Binder mutations against a thioesterase family protein

The target was a thioesterase family protein from a Gammaproteobacteria bacterium.

Target sequence: MHDHSAARNGIHVSTLRVVPEWLDYNGHMNVAYYSLAFDVAGENFVKELGMGEDYTARTRNSWMVVEAHITYQNEARLDEELRISSRALAASPKAAHLYQEMYRGEELLATQEQLVLHVSLETRRSSPFEAEVYANLEAAIGKQAHLAVPEWVGRTIGIRKKD

Starting minibinder sequence: MRRRVSLEEFWRLAEEAARKGEGFYAEIPGKPPIYVRAVPYADDERLLVAATEDGDKVYVVAPERELEKAFEEFRRQVEEVLSR

Predicted complex (target, then binder):
């Protein structure tokens, strides 16, 4: 149900379940596996835009995360179902600004903001998205451009007062 | 922003969007809602894209100096999509 709604708004939704291998000694999801979960959801999103393994095999192009910022709002535990939304906020011919939210039910667990570059694996330099992919990306951005910018986008890391 | 427009008004808005490098979302009676955008692309090119809510998509890429010719081809393809 959620995936069908997200498609109309340019937002992709993936679901994953927390497995024992993801837990730390406290029984909570290890911070590294938040990143893995976001990556799995992000791969599903970019596949819908026309990228992924088949694209890379055919074109020898891929995408590379240049910058990532993750916030951790709540802990995830064994056997919880994670719902991860992925959306593109903006793009240029060689880059995309991506944003993801991770939920348990209605509770926000984590966010990830990324800058990604499209790269040629042959030259190892940035390259333009193929035109069809860029068109898909711009269409997805346009479908959700009316939504408010999420609170977590553009936050900087810092110490408030005395912490 | 979504606008309910006639087909004639849609084309006026699309030409303006192409020239200005803007996007808009339209509802045309009897057609699926359609998004149109013109954006910069590589090497001083423009990409024109239209996408309907039911999944049809059209795009044209051309040098900026050839935008008028590119828009005529874009229009032809969009008209084909809207005639279904």
């Amino acid at each position: 149900m959620h995936d069908h709604s997200a498609a109309r708004n340019g937002i992709h939704v993936s679901t994953l379940r927390v497995v024992p291998e993801w837990l730390d000694y406290n029984g909570h999801m290890n911070v590294a596996y938040y990143s893995l979960a976001f990556d799995v959801a992000g791969e599903n999103f970019v596949k819908e835009l026309g990228m992924g393994e088949d694209y890379t095999a055919r074109t020898r192009n891929s995408w590379m995360v240049v910058e990532a910022h993750i916030t951790y709002q709540n802990e995830a535990r064994l056997d919880e179902e994670l719902r991860i939304s992925s959306r593109a906020l903006a793009a240029s011919p060689k880059a995309a600004h991506l944003y993801q939210e991770m939920y348990r039910g209605e509770e926000l667990l984590a966010t990830q903001e990324q800058l990604v570059l499209h790269v040629s694996l042959e030259t190892r330099r940035s390259s333009p998205f193929e035109a069809e992919v860029y068109a898909n990306l711009e269409a997805a951005i346009g479908k959700q451009a009316h939504l408010a910018v999420p609170e977590w986008v553009g936050r900087t890391i810092g110490i408030r007062k005395k912490d | 922003m979504r606008r309910r427009v006639s087909l004639e008004e849609f084309w006026r808005l699309a030409e303006e969007a192409a020239r200005k490098g803007e996007g808009f979302y339209a509802e045309i009676p009897g057609k699926p809602p359609i998004y149109v955008r013109a954006v910069p692309y590589a090497d001083d090119e423009r990409l024109l894209v239209a996408a309907t809510e039911d999944g049809d998509k059209v795009y044209v890429v051309a040098p900026e100096r050839e935008l008028e010719k590119a828009f005529e081809e874009f229009r032809r393809q969009v008209e084909e999509v809207l005639s279904r």

All structures were computed, and every gain, loss or preservation of binding was a prediction rather than a measurement.

The first candidate introduced p.Pro29Asp, p.Tyr35Lys and p.Lys69Ala into the binder, and predicted affinity was far lower than for its parent, the starting design. No reliable complex emerged. Only Tyr35, on the second strand, had made steady contact, resting against target Gly142. Glycine leaves backbone exposed for a flat ring to cover, which flexible lysine may have done poorly, though the other mutations could have affected the fold.

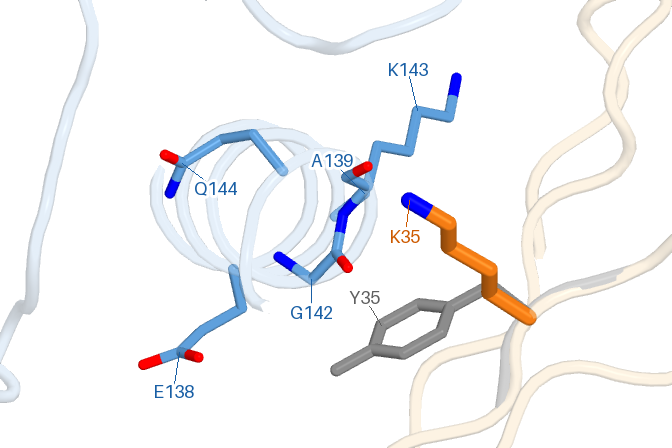
Binder p.Tyr35Lys near target Gly142 and Lys143, with the old side chain gray, the new one orange and target residues blue. These views use one predicted model apiece and draw its polar contacts as dashes; the text follows the consensus of the predictions, so the two can differ.

Combining p.Tyr41Pro, p.Val49Phe and p.Tyr59Val was predicted to be severely damaging, leaving the binder's placement uncertain. Tyr41 had hydrogen-bonded to the target backbone at Phe129 and Ala131 while lying against target Ala131 and Tyr134. Proline lacks that hydroxyl and often distorts strands. Binder Val49 and Tyr59 had both covered target Ala135, so that patch was also reshaped.

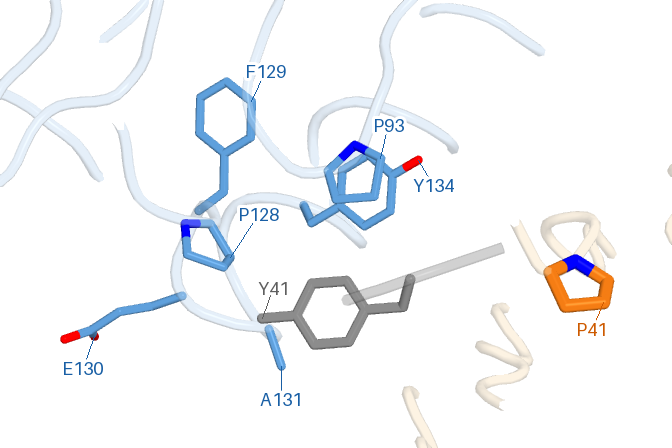
Binder p.Tyr41Pro near target Phe129, Ala131 and Tyr134.

The calculation strongly disfavored p.Tyr35Asn, p.Ala42Met, p.Leu47Val and p.Val61Ile together and gave no dependable binding mode. Leu47, on the third strand, had spanned target Ala131, Tyr134 and Ala135, which shorter valine might not have reached. Binder Ala42 had met target Pro128, binder Val61 had only grazed target Ala131, and the ring over target Gly142 was removed again.

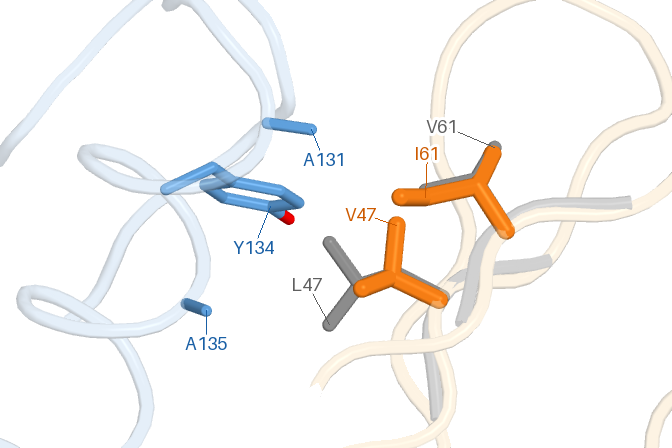
Binder p.Leu47Val and p.Val61Ile near target Ala131, Tyr134 and Ala135.

With p.Tyr35Lys, p.Val39Leu and p.Leu47Ile, the binder was predicted to bind much worse, and its orientation was unresolved. Val39 had sat against target Tyr134 and Glu138, beside the patch covered by binder Leu47. Both aliphatic swaps preserved hydrophobicity but altered branching. Tyr35 had now been lost in several failed candidates, making it a suspect, although never an isolated one.

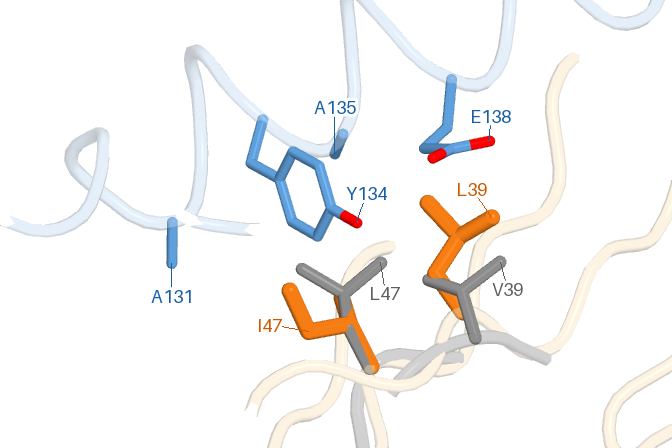
Binder p.Leu47Ile and p.Val39Leu near target Tyr134, Ala135 and Glu138.

The pair p.Glu53Asp and p.Lys57Arg was computed to be highly unfavorable, with no trustworthy interface. Binder loop residue Glu53 had formed a salt bridge with target Arg8, and Lys57, on the binder's fourth strand, had hydrogen-bonded to target Asn136. Both charges were conserved, so altered reach may have mattered, but the contacts did not explain so large a loss.

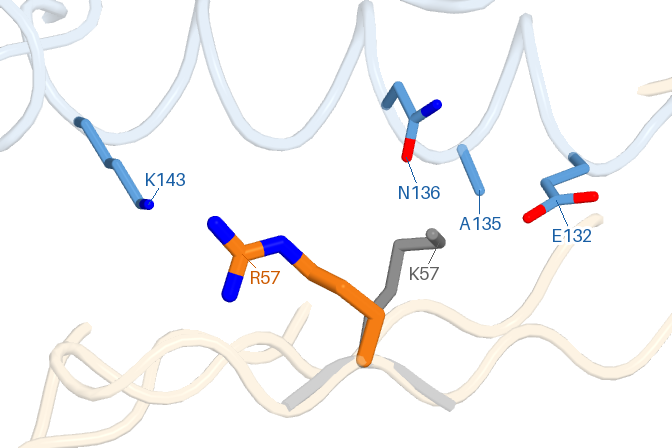
Binder p.Lys57Arg near target Glu132 and Asn136.

For p.Val49Leu, p.Ala51Ser and p.Glu53Asp, predicted affinity was much higher, and this candidate became the parent. Leu49 extended valine's contact with target Ala135 to include target Ala139. Ala51 had only brushed that Ala139, whereas Ser51 hydrogen-bonded to target Lys143. Asp53 still touched target Arg8 but moved its salt bridge to the same lysine.

Elsewhere, binder Tyr25 gained a hydrogen bond to the backbone of target Arg8, and both it and binder Tyr35 settled against target Lys143. That lysine now had polar partners for its charged tip and rings near its hydrocarbon stem, a plausible basis for the gain. Asp53 had appeared in the preceding failure too, so its value probably depended on the accompanying residues.

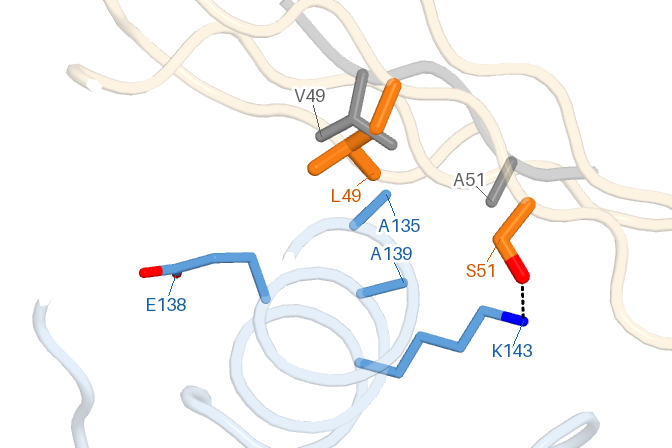
Binder p.Val49Leu and p.Ala51Ser near target Ala135, Ala139 and Lys143.

A candidate carrying p.Tyr25Phe, p.Tyr35Leu, p.Ser51Asn and p.Tyr59Gly was predicted to bind far worse and could not be docked convincingly. Phenylalanine lacked the hydroxyl available for bonding to the backbone of target Arg8, while leucine and asparagine altered the surroundings of target Lys143. Glycine removed the ring that had covered target Ala131, Glu132 and Ala135. Any of these could have contributed.

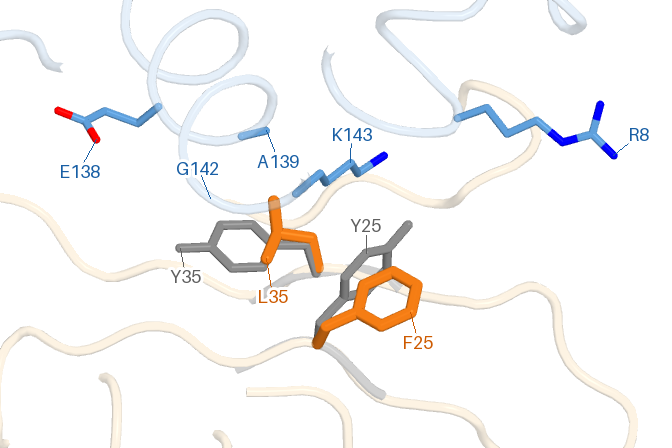
Binder p.Tyr35Leu and p.Tyr25Phe near target Arg8, Gly142 and Lys143.

The set p.Tyr25Asn, p.Thr52Ser and p.Asp54Tyr was heavily disfavored by the calculation, which left the complex ill-defined. Asparagine can form hydrogen bonds but was probably too short to replace first-strand Tyr25 between target Arg8 and Lys143. Binder Thr52 had bonded to that lysine through backbone, which serine could in principle preserve, and binder Asp54 had made no lasting contact.

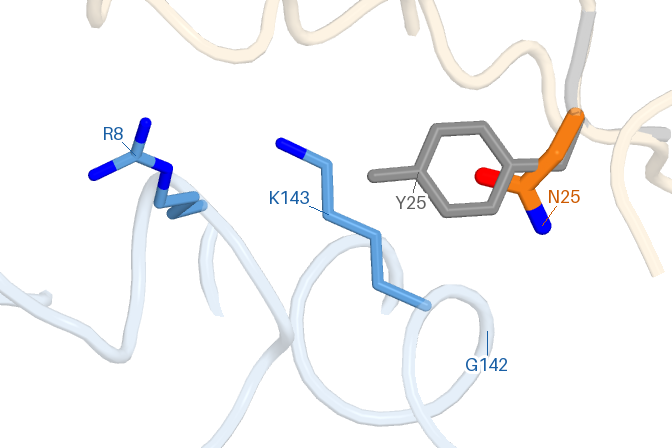
Binder p.Tyr25Asn near target Arg8 and Lys143.

Predicted affinity was lower with p.Lys57Arg and p.Tyr59Trp. Arg57 kept lysine's hydrogen bond and packing with target Asn136 and added a bond to the backbone of target Glu48. Trp59 covered target Ala131, Glu132 and Ala135, as tyrosine had. These contacts did not account for the decline; the larger ring may simply have fitted less comfortably.

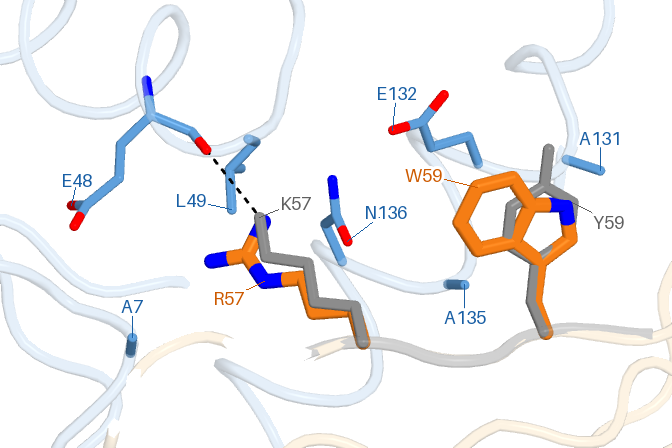
Binder p.Tyr59Trp and p.Lys57Arg near target Glu48, Glu132, Ala135 and Asn136.

Together, p.Ile28Val, p.Leu49Phe, p.Ser51Phe and p.Tyr59Val were predicted to be very damaging, and no credible arrangement was found. Two bulky rings replaced the leucine against target Ala135 and Ala139 and the serine bonded to target Lys143, possibly crowding the helix while sacrificing a polar partner. Valine also shrank binder position 59, whereas binder Ile28 had lain outside the steady interface.

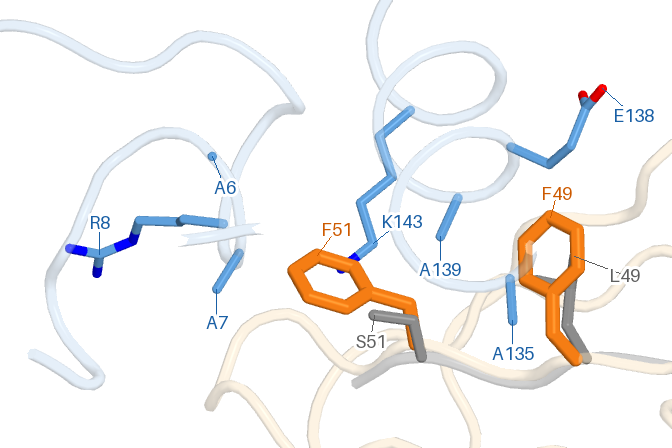
Binder p.Ser51Phe and p.Leu49Phe near target Ala135, Ala139 and Lys143.

The double mutation p.Leu47Ile and p.Tyr59Val gave far lower predicted affinity and an indeterminate binding mode. Both original side chains had lain over target Ala131 and Ala135. These alanines offer little projecting surface, so the binder probably had to supply the reach, which valine in particular would have lacked.

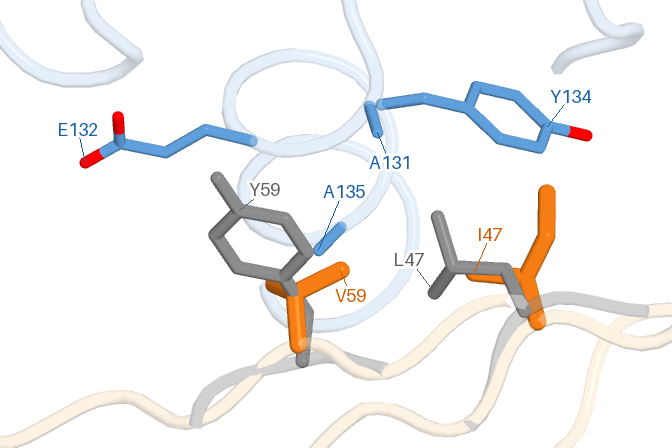
Binder p.Tyr59Val and p.Leu47Ile near target Ala131, Glu132 and Ala135.

Introducing p.Tyr35Val, p.Arg37Phe, p.Leu47Phe and p.Thr52Ile was computed to be strongly unfavorable, without a settled interface. Phenylalanine could not replace the salt bridge from binder Arg37 to target Glu138, and valine offered less surface to target Ala139, Gly142 and Lys143. Phe47 added bulk at the patch around target Tyr134, while Ile52 changed a residue whose backbone had bonded to target Lys143.

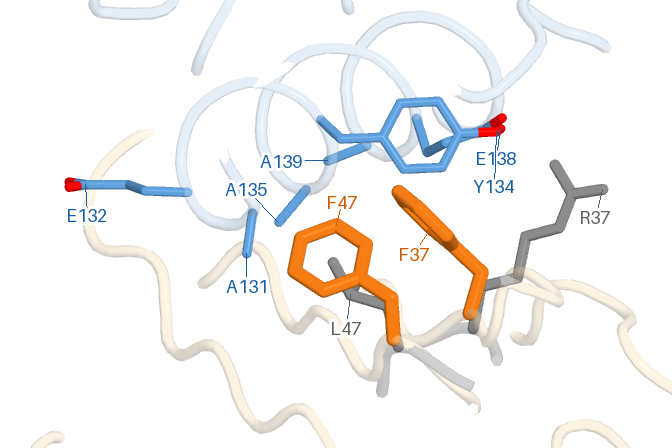
Binder p.Leu47Phe and p.Arg37Phe near target Tyr134, Ala135 and Glu138.

The binder with p.Tyr35Leu and p.Leu47Met was predicted to bind much worse, and its position remained doubtful. Tyr35 had covered target Ala139, Gly142 and Lys143, and Leu47 had covered target Ala131, Tyr134 and Ala135. Both replacements were hydrophobic, suggesting that shape also mattered at one or both ends of this helix.

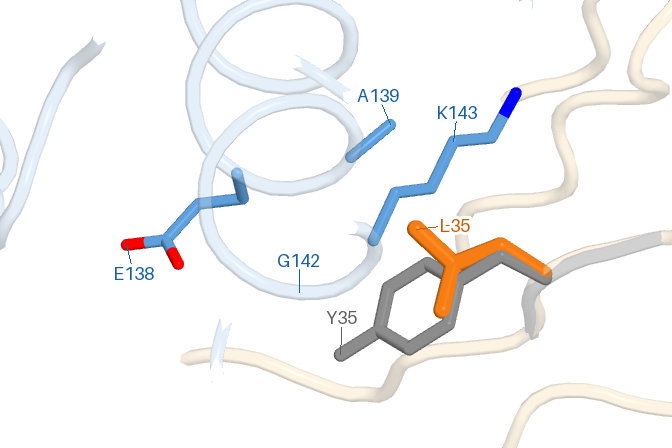
Binder p.Tyr35Leu near target Ala139, Gly142 and Lys143.

The combination of p.Ala42Pro and p.Glu45Arg was predicted to be advantageous and was carried forward as the parent. Pro42 retained alanine's contact with target Pro128 and also reached target Pro93, a nonpolar fit between compact rings. Binder residue 45 had no steady contact before or after, although its charge reversal could have acted indirectly. The gain came despite binder Tyr25 and Asp53 losing their contacts with target Arg8, and binder Leu47 leaving target Ala131.

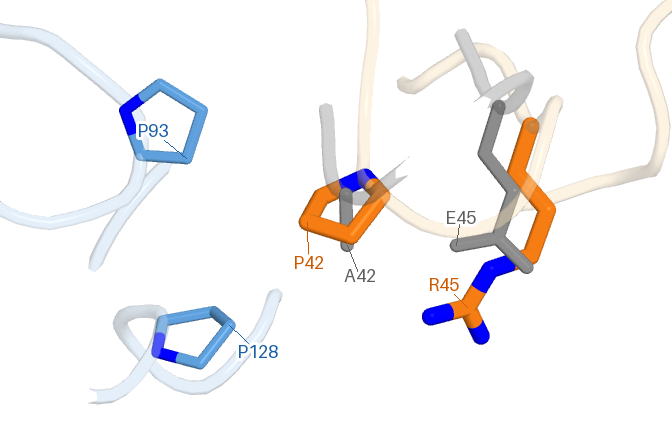
Binder p.Ala42Pro and p.Glu45Arg, with target Pro93 and Pro128.

The calculation favored p.Gly21Leu, p.Glu22Gly, p.Leu47Ile and p.Lys57Arg, and all four passed into the new parent. Binder loop positions 21 and 22 made no steady target contact in either form. Ile47 kept target Tyr134 but exchanged target Ala135 for Ala131. Arg57 stayed against target Asn136 and added a hydrogen bond to the backbone of target Glu48, a reach suited to its long side chain. Binder Tyr25 and Asp53 recovered their contacts with target Arg8, and binder Ser51 gained a backbone bond to target Lys143.

Ile47 and Arg57 had each appeared in losing candidates. Those losses therefore probably reflected their companions or the earlier background, and neither could be given sole credit here.

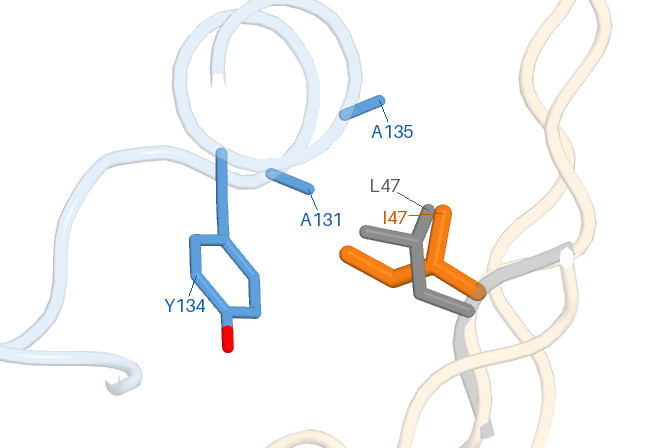
Binder p.Leu47Ile near target Ala131, Tyr134 and Ala135.

With p.Ser51Tyr, p.Asp53Gly, p.Arg57Leu and p.Val61Asp, predicted affinity was far lower and no reliable structure of the pair resulted. Glycine eliminated the salt bridge to target Lys143, tyrosine replaced that lysine's small hydrogen-bonding partner, and leucine's side chain could not bond to the backbone of target Glu48. Aspartate also put a charge where valine had skimmed nonpolar target Ala131.

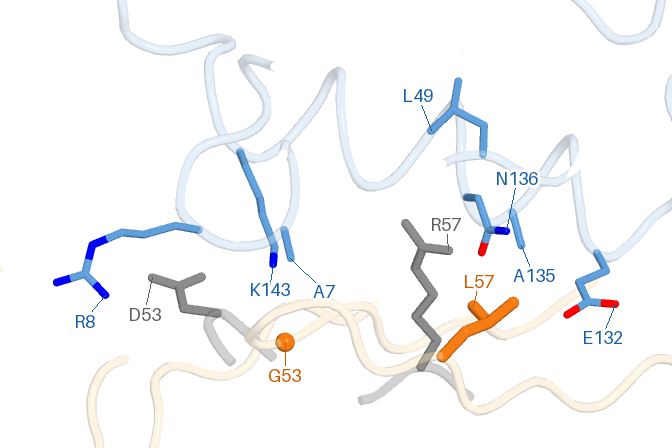
Binder p.Arg57Leu and p.Asp53Gly near target Arg8, Asn136 and Lys143.

The trio p.Arg37Tyr, p.Asp53Tyr and p.Tyr59Phe was predicted to be highly damaging, leaving the docking ambiguous. The new tyrosines removed the charges that had paired with target Glu138 and Lys143. Phe59 preserved a ring for target Ala131, Glu132 and Ala135, so the missing salt bridges seemed the likelier cause, though this was not tested separately.

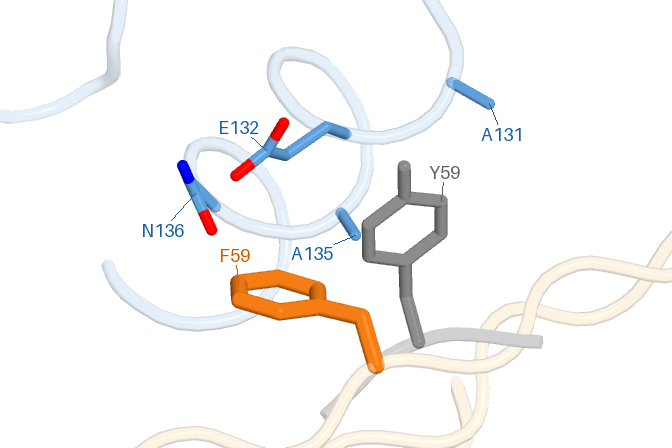
Binder p.Tyr59Phe near target Ala131, Glu132 and Ala135.

Pairing p.Tyr35His with p.Tyr59Val was computed to be very unfavorable. His35 retained target Gly142 but lost target Ala139 and Lys143, while Val59 retained target Ala135 but lost target Ala131 and Glu132. Binder Arg57 gained a hydrogen bond to target Asn136, yet binder Tyr25 and Asp53 lost target Arg8, and binder Ser51 lost its backbone bond to target Lys143. The shrunken footprint suggested that the tyrosines' breadth had helped seat the wider interface.

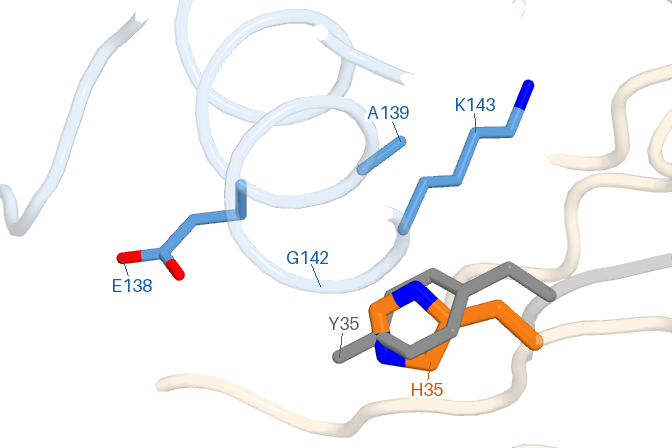
Binder p.Tyr35His near target Ala139, Gly142 and Lys143.

The best design carried p.Gly21Leu, p.Glu22Gly, p.Ala42Pro, p.Glu45Arg, p.Leu47Ile, p.Val49Leu, p.Ala51Ser, p.Glu53Asp and p.Lys57Arg. It was predicted to bind far better than the starting design, with a confidently modelled interface.

Final sequence: MRRRVSLEEFWRLAEEAARKLGGFYAEIPGKPPIYVRAVPYPDDRRILLASTDDGDRVYVVAPERELEKAFEEFRRQVEEVLSR

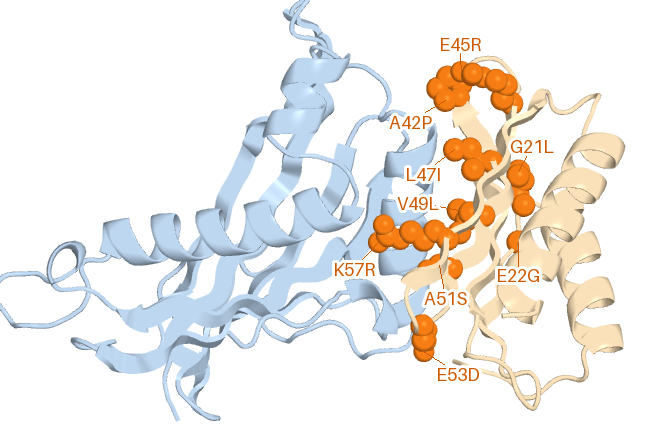
The final complex, with the target pale blue, the binder pale orange and side chains differing from the start as orange spheres.

Overall, the predictions favored a binder sheet laid along the target helix from Ala131 to Lys143. Broad tyrosines at binder positions 35, 41 and 59 covered its small residues, with Tyr41 also bonding to target backbone. Medium aliphatic side chains at binder Val39, Ile47 and Leu49 filled in around target Tyr134 and the alanines, and compact binder Pro42 met target Pro93 and Pro128.

Around that core, the favored design surrounded target Lys143 with a small hydroxyl at binder position 51, the backbone of binder residues 51 and 52, an acid at 53, and tyrosines at 25 and 35. Binder Tyr25 also reached the backbone of target Arg8. Long basic side chains served at binder position 37, facing target Glu138, and at 57, beside target Asn136 and Glu48.

The predictions argued against replacing the interface tyrosines, placing aromatic bulk at binder positions 47, 49 or 51, and removing either salt bridge. Because every candidate combined mutations, these preferences were inferred from groups, and none was established for a single residue alone.